# Designing an antibody against Hfq

Our target is the RNA-binding protein Hfq from a Bacillota bacterium: MNKLTQNLQDRFLDLLRSQNIAVTVYLLNGYQIKGVITGFDSFTIVVSDGTREDLIYKHAISTITPSRFVNFIPTKEKGENAESG

The starting antibody Fv, numbered sequentially along each chain: VH: QVQLQQSGPGLVKPSQTLSLTCGISGDSIKKDFVLWNWLRQSPSRGLEWLGRTLYRGRWTNDYAVSMKSRITINPDTSRNQFSLQLNSVTPEDTAVYYCARSTTDLSAGLAIKMDVWGRGTLVTVSS VL: QSVLTQPPSASGTPGQRVTISCSGSSSNIGRRHVNWYQQVPGKPPKLLIYYNDKRPSGVSDRFSGSKSGTSASLAISGLQSEDEADYYCEALDNSLFATVFGGGTKLTVL

The predicted pose of the binder on its target:
């Protein structure tokens, strides 16, 4: 399994979190939660609307749809373990 | 420009239900990161938040603990308005009632502020 | 009994700087942002400061806010007669799951 494939999720989530991009989180049960991702780990994300924070387990998530375009796939794929700061 | 138009009776008898409506122009009630509040103000208690309704994938209501047993706030998307119902009123419920829009600043720590207010409605609870 | 504590009154003369304090707790001001509202008699409150120190469009830079620990402060520099109003602080409270206000400060311009 390619380790860079596992980093794609982290890049996506970290861009959404760091840029305060609003998202719709579609749950497997058909419910939606709208907010900003304020944190995440390997198993969960935290979504907030400013009044409350929801801890959502990733396994309950179908789709995370950003409110605007997010370029989270690098166009330069040199040194697959390289991180630019 | 967003404006809130309040309507409802200014006199309510004790034990009856106070009902007010807040119409919204220049904005949609079903809007992400927007909250629709009811408040009241009296000389003895000052400015008091009663509750809010907001759409977050579904309609969600928050009520002040002191009001939870008597209050209902209902959104009406077809009329672009939201209502307040306060049951079993007493003279202590006499106040100026306000509706207010809160918006969330995504670039400022998700700060929530009441940036548009209705003009207020004096409701007197008296026989 | 407001959850946030403000002095009931403040005063100053034109041109002076006046501060209005707002005292809360770790469940509100300590963990949440503070907003300030101005209320001219007979009118609804108007947003003056949000997120501790940010001014909405159209609010004079004579108004500034700050927060330290569980307290917040509104400062008005270059005091003018039209600043005579009631001033309220506001924050979310994590224990009450509610929006809470101060009791208000009546500012008199002498």
């Amino acid at each position: 399994m390619n380790k860079l494939t596992q980093n794609l999720q982290d890049r996506f989530l970290d861009l959404l979190r760091s840029q305060n991009i609003a998202v719709t989180v579609y749950l497997l049960n058909g419910y939606q939660i709208k907010g900003v991702i304020t944190g995440f780990d390997s198993f969960t994300i935290v979504v907030s609307d400013g009044t409350r924070e929801d801890l959502i387990y990733k396994h309950a998530i179908s789709t995370i749809t950003p409110s605007r375009f997010v370029n989270f796939i690098p166009t330069k794929e040199k040194g697959e373990n390289a991180e630019s700061g | 420009q967003v404006q809130l138009q309040q309507s409802g009776p200014g006199l309510v008898k004790p034990s009856q239900t106070l009902s007010l409506t807040c119409g919204i122009s220049g904005d949609s009630i079903k809007k992400d990161f927007v909250l629709w509040n009811w408040l009241r103000q009296s000389p003895s208690r000052g400015l008091e938040w009663l509750g809010r309704t907001l759409y977050r994938g579904r309609w969600t209501n928050d009520y002040a603990v002191s009001m939870k047993s008597r209050i209902t706030i209902n959104p009406d998307t077809s009329r672009n308005q939201f209502s307040l119902q306060l049951n079993s009123v007493t003279p202590e419920d006499t106040a100026v009632y306000y509706c207010a829009r809160s918006t969330t600043d995504l670039s400022a720590g998700l700060a929530i502020k009441m940036d548009v207010w209705g003009r207020g409605t004096l409701v007197t609870v008296s026989s | 009994q407001s959850v946030l504590t403000q002095p009931p009154s403040a005063s100053g003369t034109p041109g002076q700087r006046v501060t209005i304090s707002c005292s809360g707790s770790s469940s509100n001001i300590g963990r949440r942002h503070v907003n300030w509202y101005q209320q001219v008699p007979g009118k609804p409150p108007k947003l003056l400061i949000y997120y501790n120190d940010k001014r909405p469009s159209g609010v004079s830079d004579r108004f500034s806010g700050s927060k330290s620990g569980t307290s917040a402060s509104l400062a008005i520099s270059g005091l003018q007669s039209e600043d005579e109003a009631d001033y309220y602080c506001e924050a979310l409270d994590n224990s009450l799951f509610a929006t809470v206000f101060g009791g208000g400060t009546k500012l008199t311009v002498l």

Everything we say about structure and binding comes from computed predictions, not measurements.

## 1. Heavy-chain R52Y

We begin in CDR-H2, where heavy-chain R52, which just brushes target T51, becomes tyrosine. The mutant ranks far lower and has no reliable binding pose. So slight a contact hardly explains that; perhaps a rigid ring fits poorly where a flexible arginine sits.

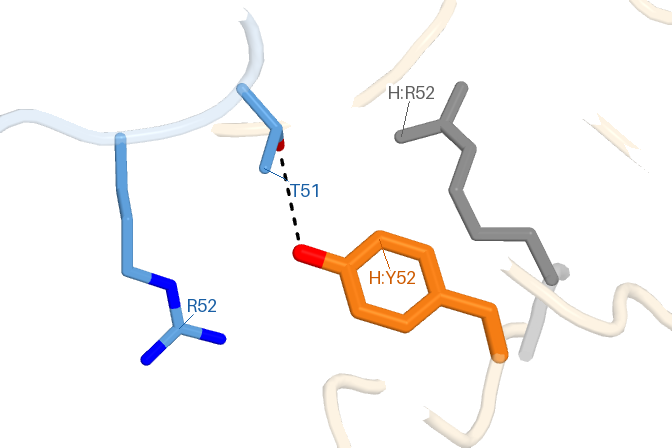
Heavy-chain R52Y near target T51 and R52, with the old side chain gray, the new one orange and target residues blue. Throughout, dashed lines are the polar contacts of just the one model drawn; a bond that most other predictions lack is treated as absent in the text.

## 2. Heavy-chain L106N

Heavy-chain L106, in CDR-H3, grazes target N20, A22 and V36. With asparagine here, the antibody is predicted to bind worse. Its placement becomes uncertain, possibly because a polar amide is a poor neighbor for alanine and valine.

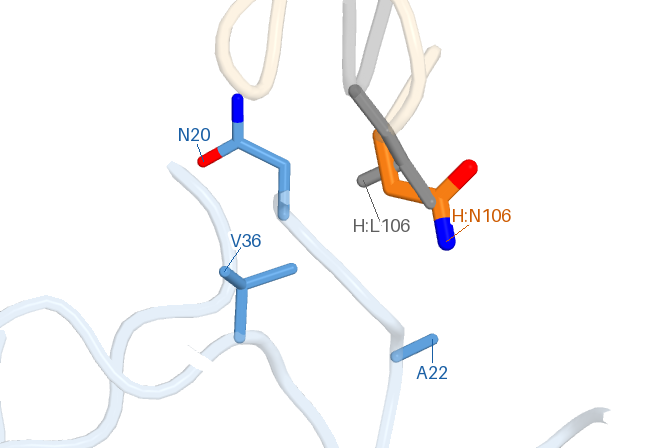
Heavy-chain L106N beside target N20, A22 and V36.

## 3. Heavy-chain T60E

Next we put glutamate at heavy-chain T60, a CDR-H2 residue in faint contact with target R52. The ranking is essentially unchanged, so we keep the parent sequence. E60 does form a salt bridge with that arginine, while heavy-chain R56 trades packing on target K34 for a hydrogen bond between their backbones. Heavy-chain D62 already pairs with target R52, so a second acid may add little.

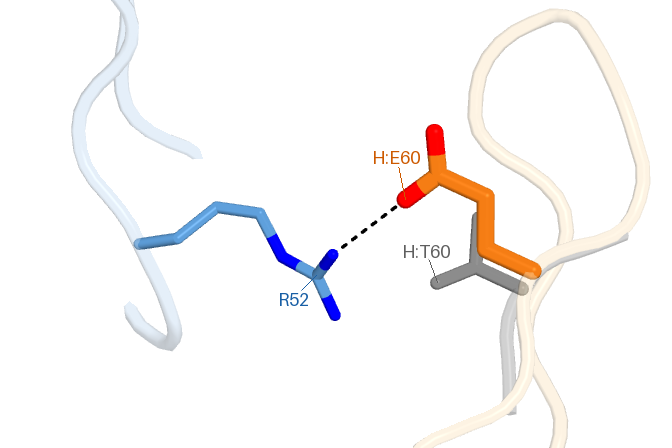
Heavy-chain T60E with target R52.

## 4. Heavy-chain D32T

In CDR-H1, heavy-chain D32 rests against target K34 and forms a salt bridge with it. Threonine is predicted to bind better, and this mutant becomes the parent sequence.

T32 gives up the salt bridge but keeps the packing, and heavy-chain Y55 joins it against the lysine. Heavy-chain R56 stops packing on K34, now hydrogen-bonds to it backbone to backbone, and leans on target R52. This rearrangement apparently outweighs the lost charge pair.

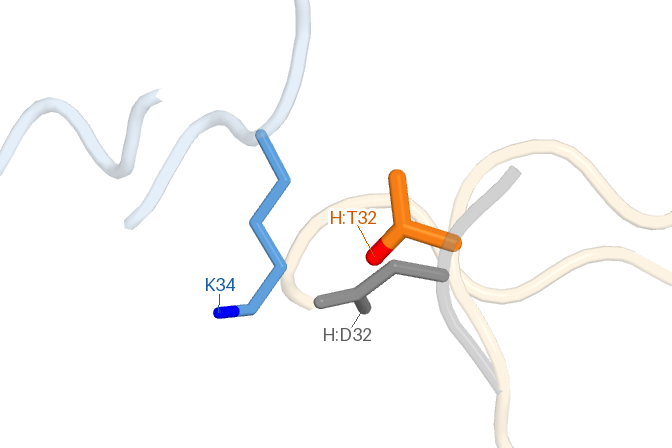
Heavy-chain D32T with target K34.

## 5. Light-chain R32V

Light-chain R32, in CDR-L1, hydrogen-bonds to the backbone of target G50 and T51. Changing it to valine ranks far lower, with no dependable pose. Valine's side chain cannot donate hydrogen bonds, so the hold on this target loop is probably lost.

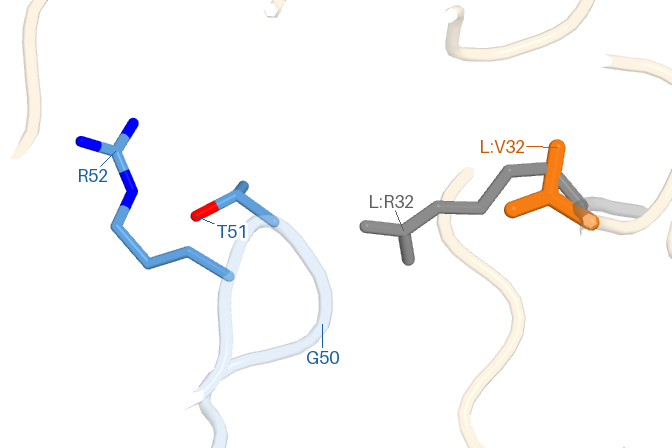
Light-chain R32V, overlaid on the parent's pose, by target G50, T51 and R52.

## 6. Heavy-chain T32I/G57L

Here heavy-chain T32, which lies against target K34, becomes isoleucine, and G57, a CDR-H2 residue skimming target Q32 and K34, becomes leucine. The pair is predicted to bind much worse, and no clear complex emerges. Added bulk may crowd the target strand, but we cannot say which mutation is responsible.

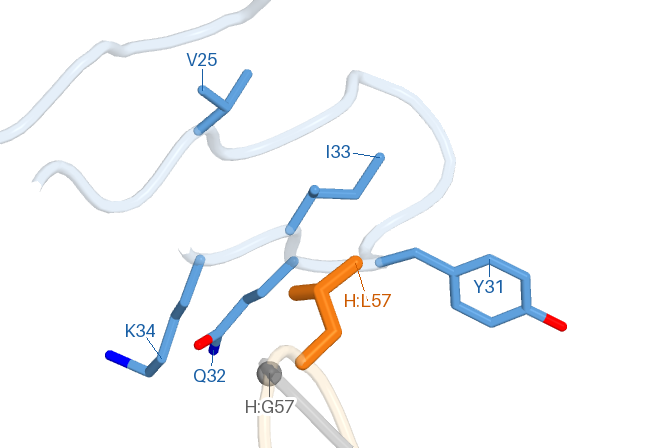
Heavy-chain G57L, superimposed on the parent's pose, near target Q32, I33 and K34.

## 7. Heavy-chain R56E

Now consider heavy-chain R56 in CDR-H2. Besides its backbone bond to target K34, it packs against target D49 and R52, despite the latter's like charge, and forms salt bridges with D49 and D54. Glutamate here ranks far lower. The pose is unresolved, plausibly because a negative charge now faces two aspartates.

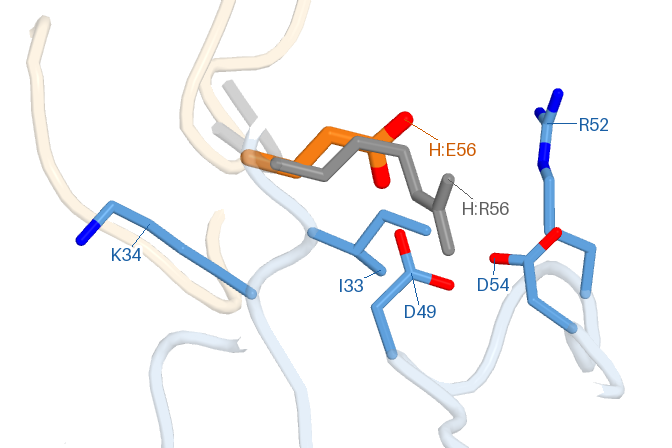
Heavy-chain R56E, placed on the parent's pose, with target K34, D49, R52 and D54.

## 8. Heavy-chain R56Q/I112L

This time heavy-chain R56, the partner of target D49 and D54, becomes glutamine, while I112, which sits on target G50 and T51 from CDR-H3, becomes leucine. The mutant is predicted to bind far worse and finds no convincing position. Glutamine cannot form salt bridges, though the reshaped side chain at 112 could also contribute.

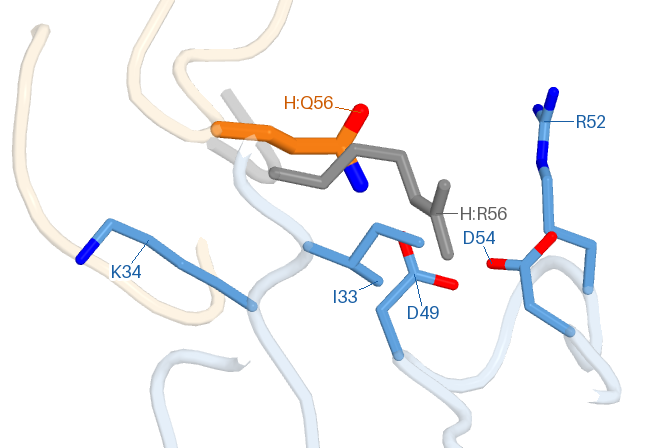
Heavy-chain R56Q, overlaid on the parent's pose, near target D49, R52 and D54.

## 9. Heavy-chain F33Y

Heavy-chain F33, in CDR-H1, lies across target A22, G35, V36 and D49. Tyrosine adds just a hydroxyl, and the mutant ranks far lower, without a trustworthy pose. This largely nonpolar patch may offer that hydroxyl neither room nor a suitable partner.

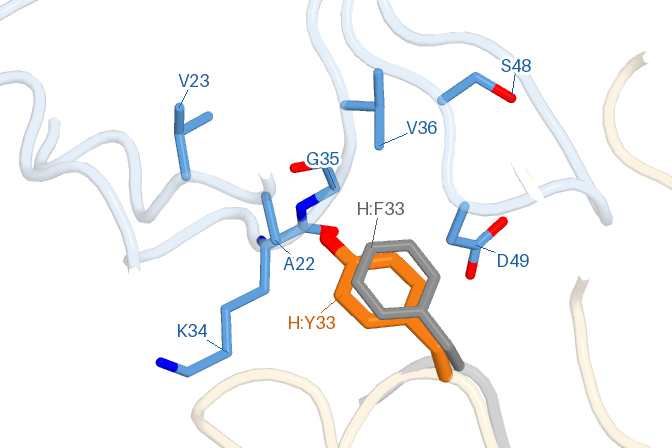
Heavy-chain F33Y, set on the parent's pose, against target A22, G35, V36 and D49.

## 10. Heavy-chain R56W

We return to heavy-chain R56, with its bridges to target D49 and D54, and try tryptophan. The antibody is predicted to bind much worse, and its docking is uncertain. A large ring evidently cannot stand in for the positive charge.

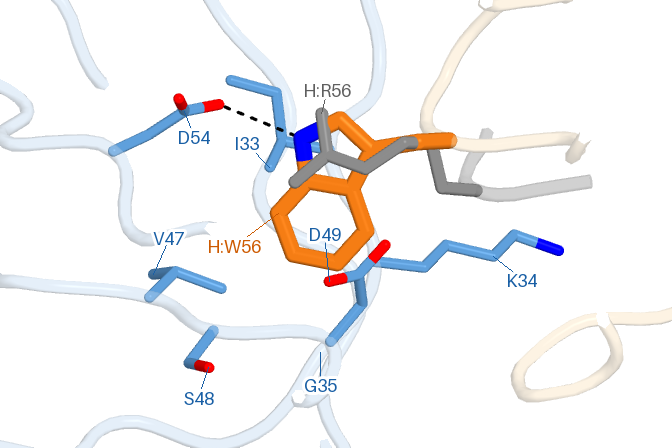
Heavy-chain R56W among target K34, D49 and D54.

## 11. Heavy-chain L110T

In CDR-H3, heavy-chain L110 nestles against target V36, S48 and G50. Threonine in its place ranks far lower, leaving no reliable pose. Being shorter and more polar, it probably cannot cover the same surface.

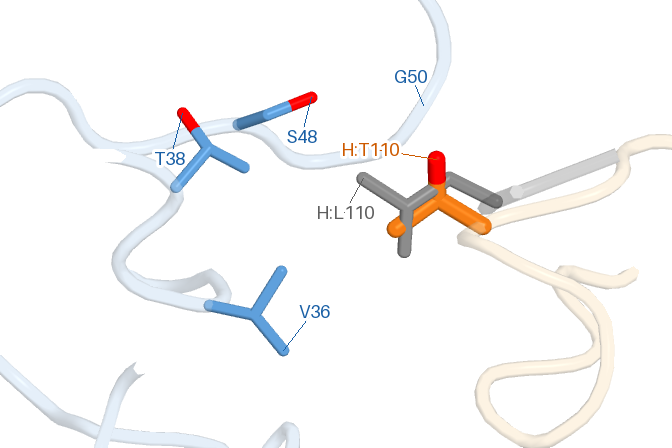
Heavy-chain L110T facing target V36, S48 and G50.

## 12. Heavy-chain T104V/G109N

Two CDR-H3 mutations come together: heavy-chain T104, which grazes target D49, becomes valine, and G109, which has no consistent target contact, becomes asparagine. This mutant is predicted to bind better and is our new parent sequence.

V104 lightly touches target D49 and G50, while N109 still makes no lasting contact. The contacts explain little. The loop may be better supported, but neither mutation can take individual credit.

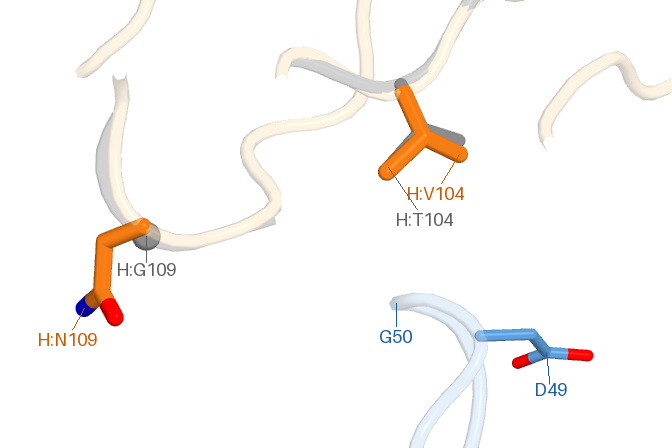
Heavy-chain T104V/G109N near target D49 and G50.

## 13. Heavy-chain L110K

Heavy-chain L110, still against target V36, S48 and G50, now becomes lysine. The mutant ranks lower. K110 reaches the same residues, although heavy-chain R56 no longer packs on target D49. Lysine's long carbon chain may partly imitate leucine, while its charge suits the patch less well.

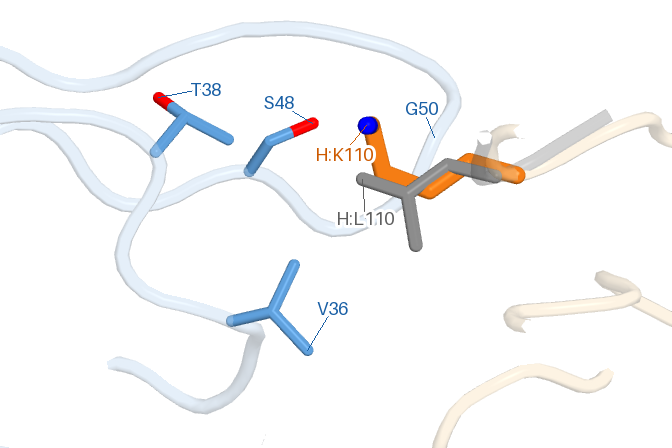
Heavy-chain L110K beside target V36, S48 and G50.

## 14. Heavy-chain R56Q

Here glutamine alone replaces heavy-chain R56, which still pairs with target D49 and D54. It is predicted to bind far worse, with no settled pose. So R56Q does severe damage without I112L. All three replacements at 56 remove the positive charge, which points to the salt bridges.

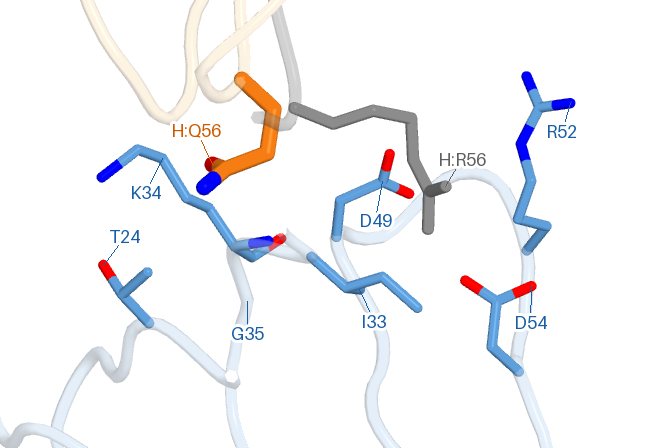
Heavy-chain R56Q, superimposed on the parent's pose, with target K34, D49 and D54.

## 15. Heavy-chain L54W

Heavy-chain L54, in CDR-H2, makes glancing contact with target D49, T51 and R52. With tryptophan, the design ranks far lower and cannot be placed reliably. Light contact need not mean spare room, and the ring may crowd this target loop.

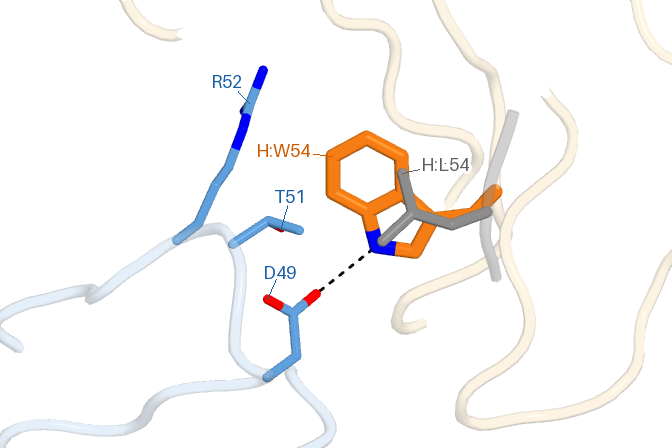
Heavy-chain L54W by target D49, T51 and R52.

## 16. Heavy-chain R58V/L110Y

Heavy-chain R58, a CDR-H2 residue brushing target Y31, becomes valine, and L110, on target V36, S48 and G50, becomes tyrosine. Together they are predicted to bind much worse.

V58 grazes target Q32. Y110 leaves S48 and G50 to pack on target N20, V36 and T38, and hydrogen-bonds to N20, while heavy-chain L106 loses its backbone hydrogen bond to that residue. Tyrosine may be too large for leucine's site, although the two mutations' effects are not separated.

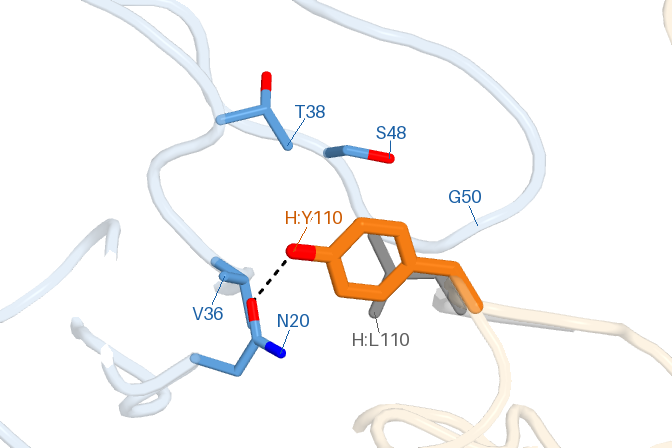
Heavy-chain L110Y with target N20, V36, T38, S48 and G50.

## 17. Heavy-chain R58Y

Heavy-chain R58, at the fringe of target Y31, now becomes tyrosine. The mutant ranks higher, and we keep it. Y58 only skims target Q32 and I33, but light-chain F97, in CDR-L3, now packs against target R52. The benefit may therefore be indirect, through a small shift in how the antibody sits.

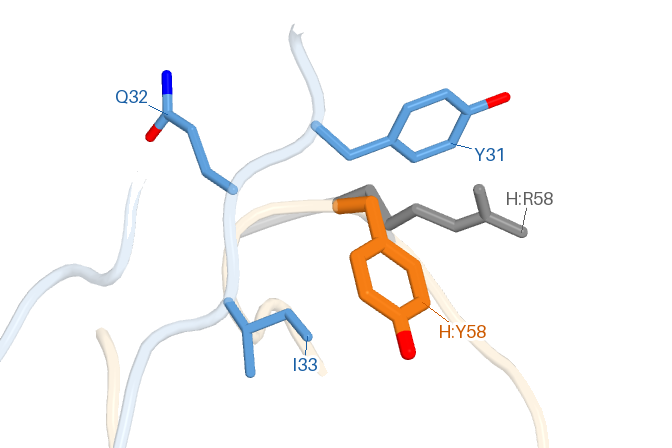
Heavy-chain R58Y near target Y31, Q32 and I33.

## What Hfq wants from a binder

Our best design carries heavy-chain D32T/R58Y/T104V/G109N: VH: QVQLQQSGPGLVKPSQTLSLTCGISGDSIKKTFVLWNWLRQSPSRGLEWLGRTLYRGYWTNDYAVSMKSRITINPDTSRNQFSLQLNSVTPEDTAVYYCARSTVDLSANLAIKMDVWGRGTLVTVSS VL: QSVLTQPPSASGTPGQRVTISCSGSSSNIGRRHVNWYQQVPGKPPKLLIYYNDKRPSGVSDRFSGSKSGTSASLAISGLQSEDEADYYCEALDNSLFATVFGGGTKLTVL

It ranks far higher than the starting antibody, and its predicted interface is moderately confident.

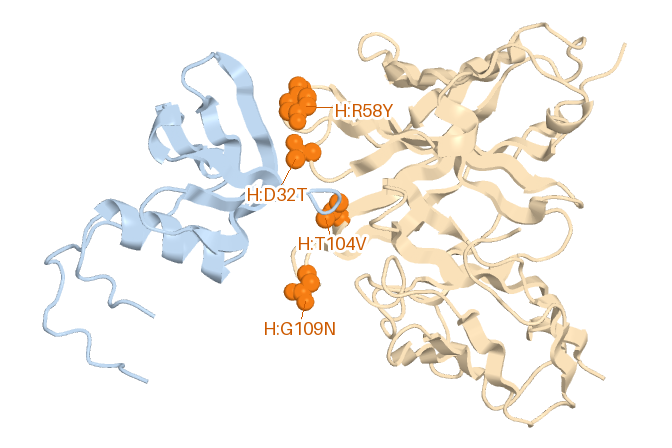
The final complex, with Hfq pale blue, the antibody pale orange and the mutated side chains as orange spheres.

The predictions favor arginine at heavy-chain 56, bridging target D49 and D54 while its backbone bonds to K34. They also favor closely fitting hydrophobic residues around target V36: heavy-chain F33, L106 and L110. Heavy-chain I112 and L35 pack against the target loop at T51. Arginine is preferred over the alternatives tried at heavy-chain 52 and light-chain 32, although the latter is not among the final design's main contacts.

Target K34 appears well served by neutral packing from heavy-chain T32 and Y55, and target R52 by heavy-chain D62 and light-chain F97. At the margins, the predictions favor tyrosine at heavy-chain 58 and the V104/N109 pair.

They argue against removing the charge at heavy-chain 56, adding polar groups at 33, 106 or 110, and placing large rings at 52 or 54. And an extra salt bridge, as T60E shows, need not improve predicted binding.